Antibody variants against a Bacillota tetratricopeptide repeat protein

The binder, an antibody Fv, covers several helices and a neighboring loop on a tetratricopeptide repeat protein from Bacillota. This surface mixes charged, polar and nonpolar residues.

Target sequence: MATLQSPINEKFESLVSESNEQFNNGNHEDSISLLEEAWNLIPDPKGIYCEESYHLVKDVIATCLIINDLKKAKLWADKIFLTGFDRIDSGDKEFISGKVAFELGDLETAKEFFSIANRKSEGRCFGSPKNIKYLKFFKS

Starting design: VH: QVQLVQSGAEVKKPGASVKVSCKAFGYTLTDEYIHWVRQAPGQGLEWVGWILFDLDERNYAQKFQGRVTMTRDTSISTAYMELSRLRSDDTAVYYCARQSVFEPFFSIWGQGTMVTVSS VL: DIQMTQSPSSVSASVGDRVTIACRASESILFYFNWYQQRPGKAPQLLIYAANNLASGVPSRFSGSGSGTDFTLTINSLQPEDFATYYCQQVDDSPFTFGGGTKLEIK

Here is the predicted structure of the unmutated complex.
Amino acid sequence: MATLQSPINEKFESLVSESNEQFNNGNHEDSISLLEEAWNLIPDPKGIYCEESYHLVKDVIATCLIINDLKKAKLWADKIFLTGFDRIDSGDKEFISGKVAFELGDLETAKEFFSIANRKSEGRCFGSPKNIKYLKFFKS
Amino acid sequence: QVQLVQSGAEVKKPGASVKVSCKAFGYTLTDEYIHWVRQAPGQGLEWVGWILFDLDERNYAQKFQGRVTMTRDTSISTAYMELSRLRSDDTAVYYCARQSVFEPFFSIWGQGTMVTVSS
Amino acid sequence: DIQMTQSPSSVSASVGDRVTIACRASESILFYFNWYQQRPGKAPQLLIYAANNLASGVPSRFSGSGSGTDFTLTINSLQPEDFATYYCQQVDDSPFTFGGGTKLEIK
């Protein structure tokens, strides 16, 4: 587990801060672009930078799903398993991958990922009301 | 006018159980969550769990898993929270709160039910 | 669990002052973030949802900002009725944790 060092760390934080500002202003595509630039600042292998890598990919995917950019959502869903994460047995990566598969219409893959996420999280992955459609699908 | 009305205050001994009700007025609970939140005297808010009314699904904070049971009676638009094996640190005001599937927030809160656990 | 760290725990201010309350999430929650106001002896009431949207009936002197991990509630021109405790809450992932609260006392 490693931490970004100066001066990369300052540039990375600046991009994330600008991305958050653009998101709050409704400029979702600009927000995503700033996060993509920040991703490129993380040295390889990116997974050893646990906080920076995982949360960035999660936010890119979430924003892509908001604007229905499914091609980009899929591209970034493929990256999520390259990232670090402190809660390695939480099922969070699988749940995110399931959501993207569902939105792409790949329902078989979505159910497989949701099954893994449900098992790892003991049901907690569906706990947010924002995910009601995925819960209804999983239980159908 | 939409509101949630909770059952009255309870005084319990350690080891007992308590069941608090939360009845909706002014609408029929459908695709909605009833959340339970508690507040110990002088302390902050603590989320206990939710019940999703139509699907009869529930989600509990890990701290309460095994001691809390959330149920509902759709015929009278009422949600229930039962907490078992009560301890003195379960003394709190217990609130129910509504979240519709269209809103990312707890829009309507019950008035609260004081549960006192004393030896 | 996503931890919500709220600061300060209390603030004392005069009518007309500008007050700022901060809340920090332990991981990014985008905009899945709310502020509640709780008056003594009452249930909490929604104040701001989705980080920066005023709930119905909330005066324009209240505003919210932030996204990701760092969020702020601002009260411009503090009024006597603003004496209350304020709680932040994340609604990104279960359990839906609250901040520890900020008690606002009017001088």

All structures here are modeled, and each verdict on binding is predicted from them rather than measured. Binder residues are marked heavy or light, unmarked residues belong to the target, and numbering is sequential along each chain. Each variant is made from and compared with the baseline, the best design so far.

1. Problem: What is the expected effect of heavy Val101 to Glu on binding? Solution: It is expected to enhance binding greatly. In CDR-H3, valine rests against Ile132. Glutamate keeps that contact and adds a salt bridge to Lys136, which probably outweighs the loss of the bridge between light Glu27 and Lys58. This variant becomes the baseline.

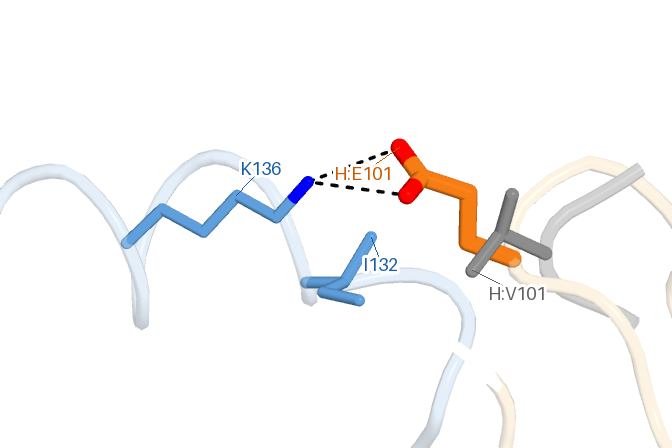
Heavy Val101 to Glu, with the old side chain in gray, the new one in orange, and target Ile132 and Lys136 in blue. Here and below, any dashes link polar atoms that lie close in one sampled model; the text counts only contacts that most of the models share.

2. Problem: Is heavy Tyr33 to Ala with light Asp92 to Tyr expected to enhance or reduce affinity? Solution: It is expected to reduce affinity sharply. In the baseline, heavy Tyr33 (CDR-H1) lies against Pro129 and Ile132, while light Asp92 (CDR-L3) forms salt bridges with Lys58 and Lys130. The variant cannot be placed reliably on the target, plausibly because both a ring and a negative charge are gone. Neither mutation is kept.

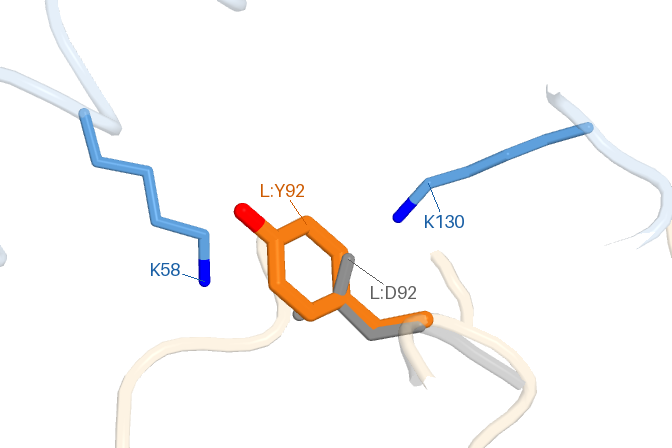
Light Asp92 to Tyr, overlaid on the baseline pose, with target Lys58 and Lys130.

3. Problem: Does the variant with heavy Gln99 to Phe and light Leu30 to Pro gain or lose affinity? Solution: It loses a great deal of predicted affinity. Heavy Gln99 (CDR-H3) ordinarily meets Pro129, and light Leu30 (CDR-L1) meets Phe23 and Asp59. No dependable model of the new complex emerges. Phenylalanine may crowd the target loop, or proline may distort CDR-L1. The baseline stands.

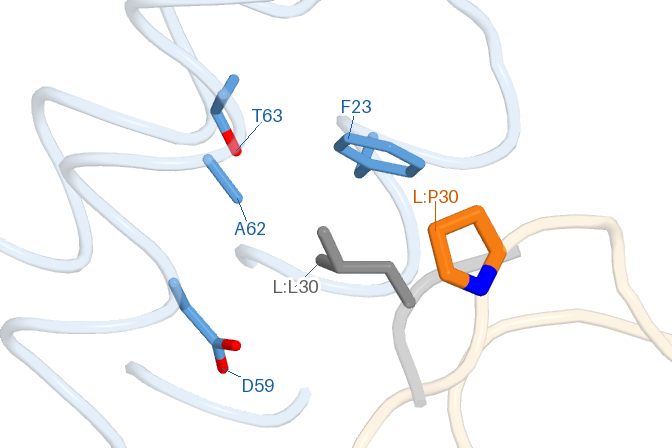
Light Leu30 to Pro, with target Phe23, Asp59, Ala62 and Thr63.

4. Problem: Is there any binding penalty from heavy Tyr33 to Trp with light Glu27 to Leu? Solution: Yes, a penalty is predicted. Tryptophan still touches Pro129 and Ile132, but heavy Leu52 loses Ile132, perhaps displaced by the larger ring. In CDR-L1, leucine keeps glutamate's contact with His55 but gives up its salt bridge to Arg87. Light Asp93 also comes near the target's own Asp92, a possible source of repulsion. Both mutations are dropped.

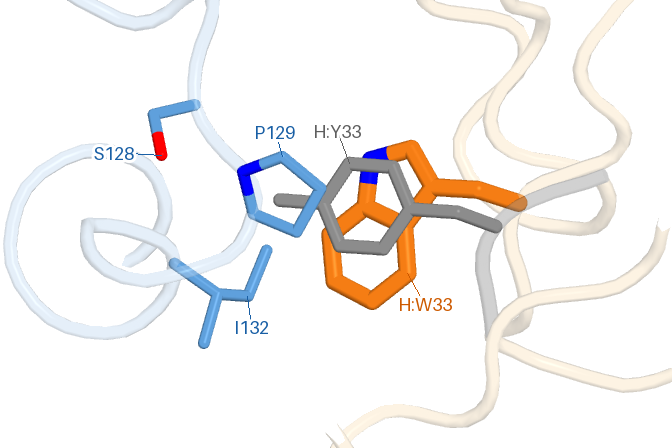
Heavy Tyr33 to Trp, with target Ser128, Pro129 and Ile132.

5. Problem: Do heavy Trp50 to Ser and light Phe96 to His leave binding intact? Solution: No, they severely impair predicted binding. In the baseline, heavy Trp50 (CDR-H2) covers Gly127 and hydrogen bonds to its backbone, while light Phe96 (CDR-L3) lies on Ser128 and Pro129. The new contacts are too uncertain to describe, but two smaller, more polar side chains probably cover this loop poorly. The baseline is unchanged.

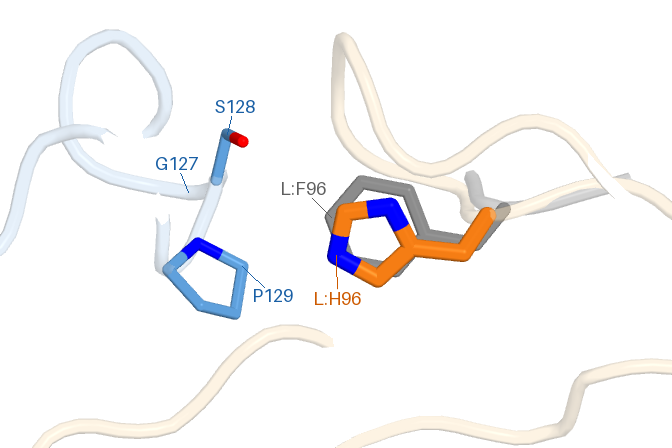
Light Phe96 to His, overlaid on the baseline pose, with target Gly127, Ser128 and Pro129.

6. Problem: Do heavy Asp31 to Trp and heavy Tyr33 to Val make the binder stick better? Solution: No, computed binding is far worse. These CDR-H1 mutations remove an acid that pairs with Lys136 and the ring that spans Pro129 and Ile132. Valine may be too short to replace that ring, but the variant has no trustworthy placement, and either mutation could be responsible. Neither is carried forward.

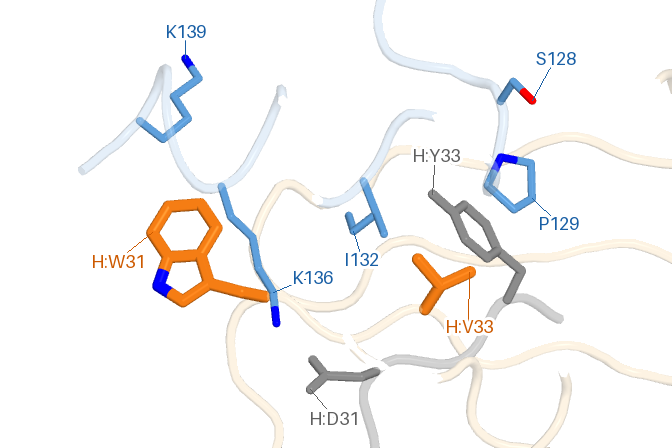
Heavy Tyr33 to Val and heavy Asp31 to Trp, with target Pro129, Ile132 and Lys136.

7. Problem: How are light Asp92 to Leu and light Ser94 to Thr expected to affect binding? Solution: They are expected to diminish it greatly. Light Asp92 pairs with Lys58 and Lys130, whereas light Ser94, also in CDR-L3, only grazes Arg124 and Gly127. How the variant sits is unresolved. Leucine cannot form salt bridges, making it the likelier cause, though threonine may contribute. The baseline stays.

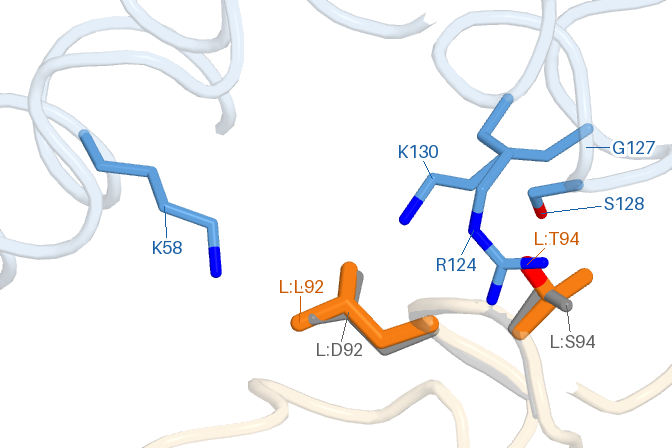
Light Asp92 to Leu and light Ser94 to Thr, overlaid on the baseline pose, with target Lys58, Arg124, Gly127 and Lys130.

8. Problem: Should heavy Ile34 to Val with heavy Pro104 to Leu raise or lower affinity? Solution: The pair is expected to raise it. Heavy position 34 (CDR-H1) makes no lasting target contact with either side chain. Heavy Pro104 (CDR-H3) makes none either, but leucine reaches Pro129 and Lys130. This added nonpolar packing may explain the gain, although an indirect effect of valine remains possible. Both mutations enter the baseline.

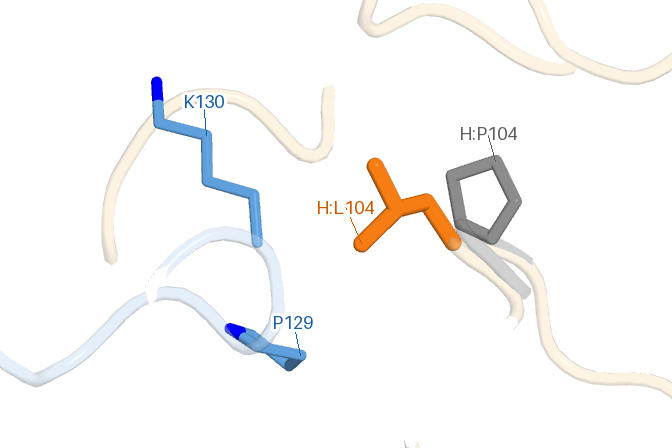
Heavy Pro104 to Leu, with target Pro129 and Lys130.

9. Problem: Is affinity gained or lost with heavy Tyr33 to Phe and heavy Asn59 to Tyr? Solution: Neither, as predicted affinity is about the same. Phenylalanine preserves the contacts with Pro129 and Ile132, suggesting that the ring matters more than the hydroxyl. In CDR-H2, asparagine only brushes Gly127, while tyrosine rests on it and on Arg124. Light Ser94 gains a hydrogen bond to Gly127 and light Val91 loses one to Ser128, so the changes may cancel. The baseline is retained.

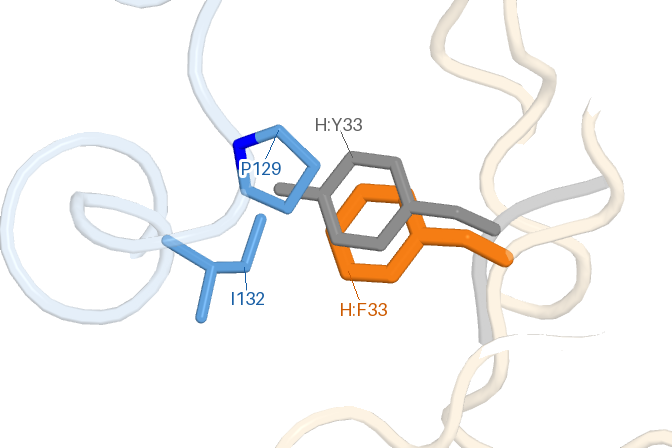
Heavy Tyr33 to Phe, with target Pro129 and Ile132.

10. Problem: Do light Glu27 to Gln and light Asp92 to Tyr carry a binding penalty? Solution: Yes, a large one is predicted. In the baseline, light Glu27 touches His55, and light Asp92 bridges Lys58 and Lys130 while making backbone hydrogen bonds to Ser128 and Lys130. The variant finds no convincing fit. Every replacement of this aspartate so far fares badly, which points to its charge, though each comes with a second mutation. The pair is discarded.

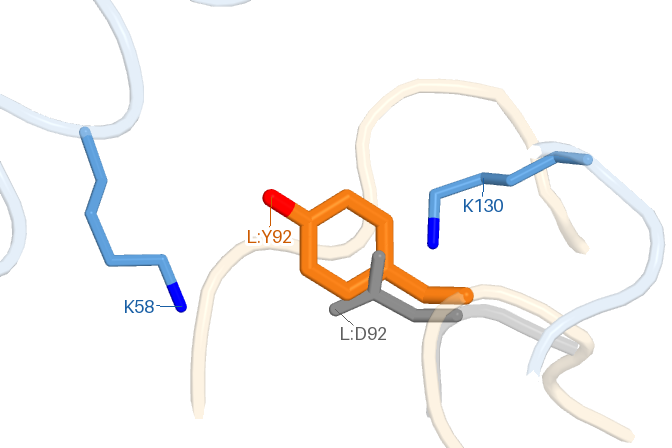
Light Asp92 to Tyr, with target Lys58 and Lys130.

11. Problem: Does heavy Leu55 to Trp leave binding intact? Solution: Yes, modeled binding is essentially untouched. This CDR-H2 position trades contact with Leu135 for contact with Lys136 and Lys139, and heavy Asn59 settles against Gly127. The larger side chain seems to shift the packing without improving it, so the baseline keeps leucine.

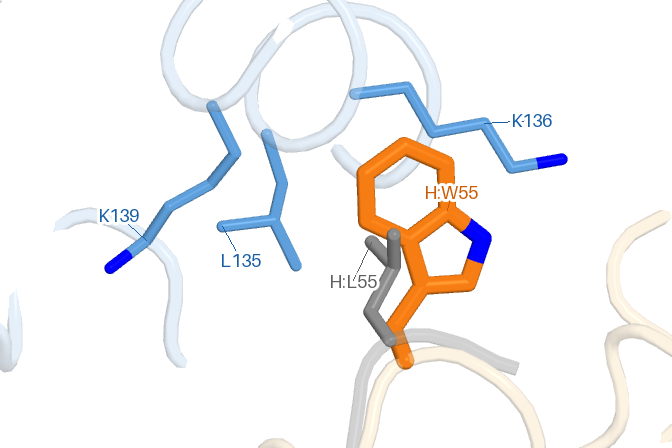
Heavy Leu55 to Trp, with target Leu135, Lys136 and Lys139.

12. Problem: Does the binder hold on better with heavy Asp31 to Lys and light Phe31 to Pro? Solution: No, it is predicted to bind much worse. Lysine replaces a salt bridge to Lys136 with a nearby like charge. In CDR-L1, phenylalanine lies against Phe23 and Ile66, whereas proline makes no consistent contact. Repulsion and lost hydrophobic packing could both contribute. Neither mutation is adopted.

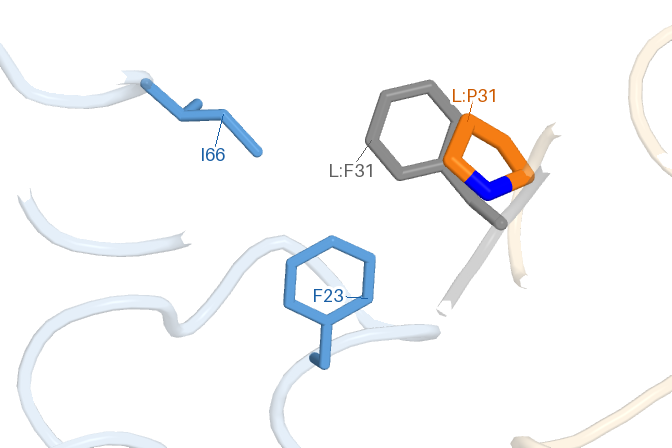
Light Phe31 to Pro, with target Phe23 and Ile66.

13. Problem: What effect on binding is expected from heavy Phe102 to Glu with light Phe96 to Leu? Solution: A large enhancement is expected. Heavy position 102 (CDR-H3) has no stable target contact before or after. Light Leu96 keeps phenylalanine's contact with Pro129 but loses Ser128. Elsewhere, heavy Asn59 gains contact with Gly127, and light Asp92 loses its backbone hydrogen bond to Ser128. These contacts do not explain the gain. The variant becomes the baseline.

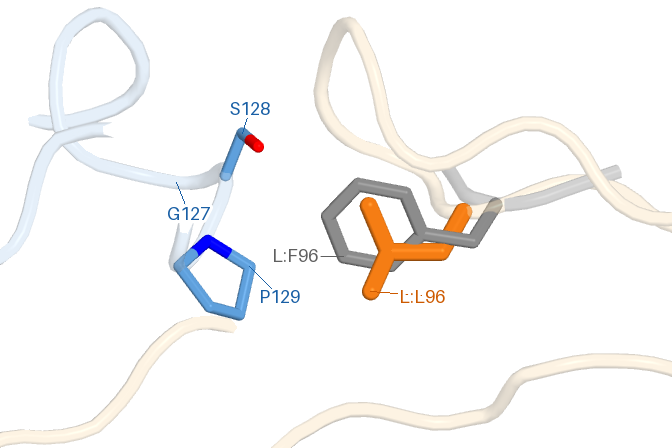
Light Phe96 to Leu, with target Gly127, Ser128 and Pro129.

14. Problem: Is heavy Asp54 to Glu expected to enhance or reduce affinity? Solution: It is expected to do neither. This CDR-H2 mutation lengthens the side chain by one carbon and keeps its charge. Neither acid steadily engages the target, which probably accounts for the similar result. Aspartate stays.

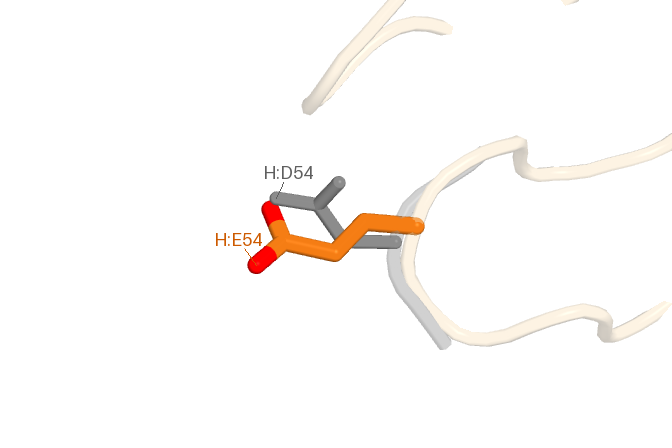
Heavy Asp54 to Glu, with no target residue near enough to draw.

15. Problem: Does the variant with heavy Trp50 to Phe and light Tyr32 to Phe gain or lose affinity? Solution: Its predicted affinity falls steeply. Heavy Phe50 touches Gly127 and Pro129 but lacks the ring NH that tryptophan bonds to the Gly127 backbone, and heavy Tyr33 loses Ile132. Light position 32 (CDR-L1) meets Lys130 with either ring. The missing hydrogen bond is a plausible cause, though the lost tyrosine hydroxyl may also matter. The baseline holds.

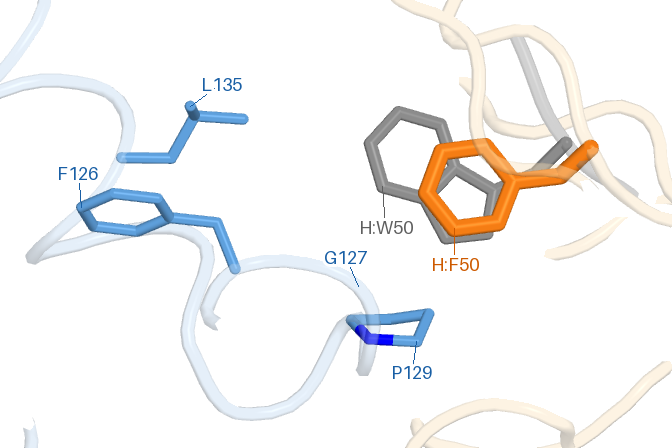
Heavy Trp50 to Phe, with target Phe126, Gly127, Pro129 and Leu135.

The best design overall is variant 13, which has a confidently modeled interface and is predicted to bind far better than the start. It carries heavy Ile34 to Val, heavy Val101 to Glu, heavy Phe102 to Glu, heavy Pro104 to Leu and light Phe96 to Leu.

Final design: VH: QVQLVQSGAEVKKPGASVKVSCKAFGYTLTDEYVHWVRQAPGQGLEWVGWILFDLDERNYAQKFQGRVTMTRDTSISTAYMELSRLRSDDTAVYYCARQSEEELFFSIWGQGTMVTVSS VL: DIQMTQSPSSVSASVGDRVTIACRASESILFYFNWYQQRPGKAPQLLIYAANNLASGVPSRFSGSGSGTDFTLTINSLQPEDFATYYCQQVDDSPLTFGGGTKLEIK

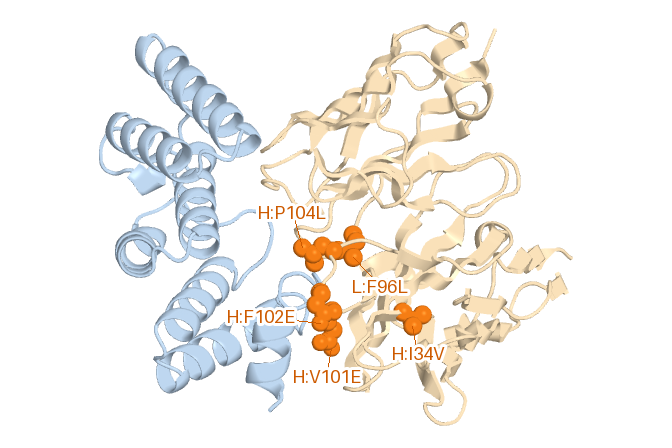
The whole final complex, with the target in pale blue, the binder in pale orange and side chains that differ from the start as orange spheres.

The predictions favor acids facing this target's lysines: heavy Glu101 at Lys136, the only gain traced to a single mutation, and light Asp92 between Lys58 and Lys130. Heavy Glu57 also pairs with Lys139, though it is never varied.

Around the stretch from Gly127 to Ile132, they favor heavy Trp50 with its hydrogen bond, tyrosine or phenylalanine at heavy 33, glutamine at heavy 99, and leucines at heavy 104 and light 96, accompanied by heavy Val34 and heavy Glu102. Over Phe23, they favor the hydrophobic light Leu30 and light Phe31. These preferences come from paired mutations, so each is tentative.

The changes to avoid, as predicted, are removing the charge at light 92, placing a positive charge beside Lys136, putting proline at light 30 or 31, shrinking heavy Trp50, and replacing the ring at heavy 33 with a small side chain.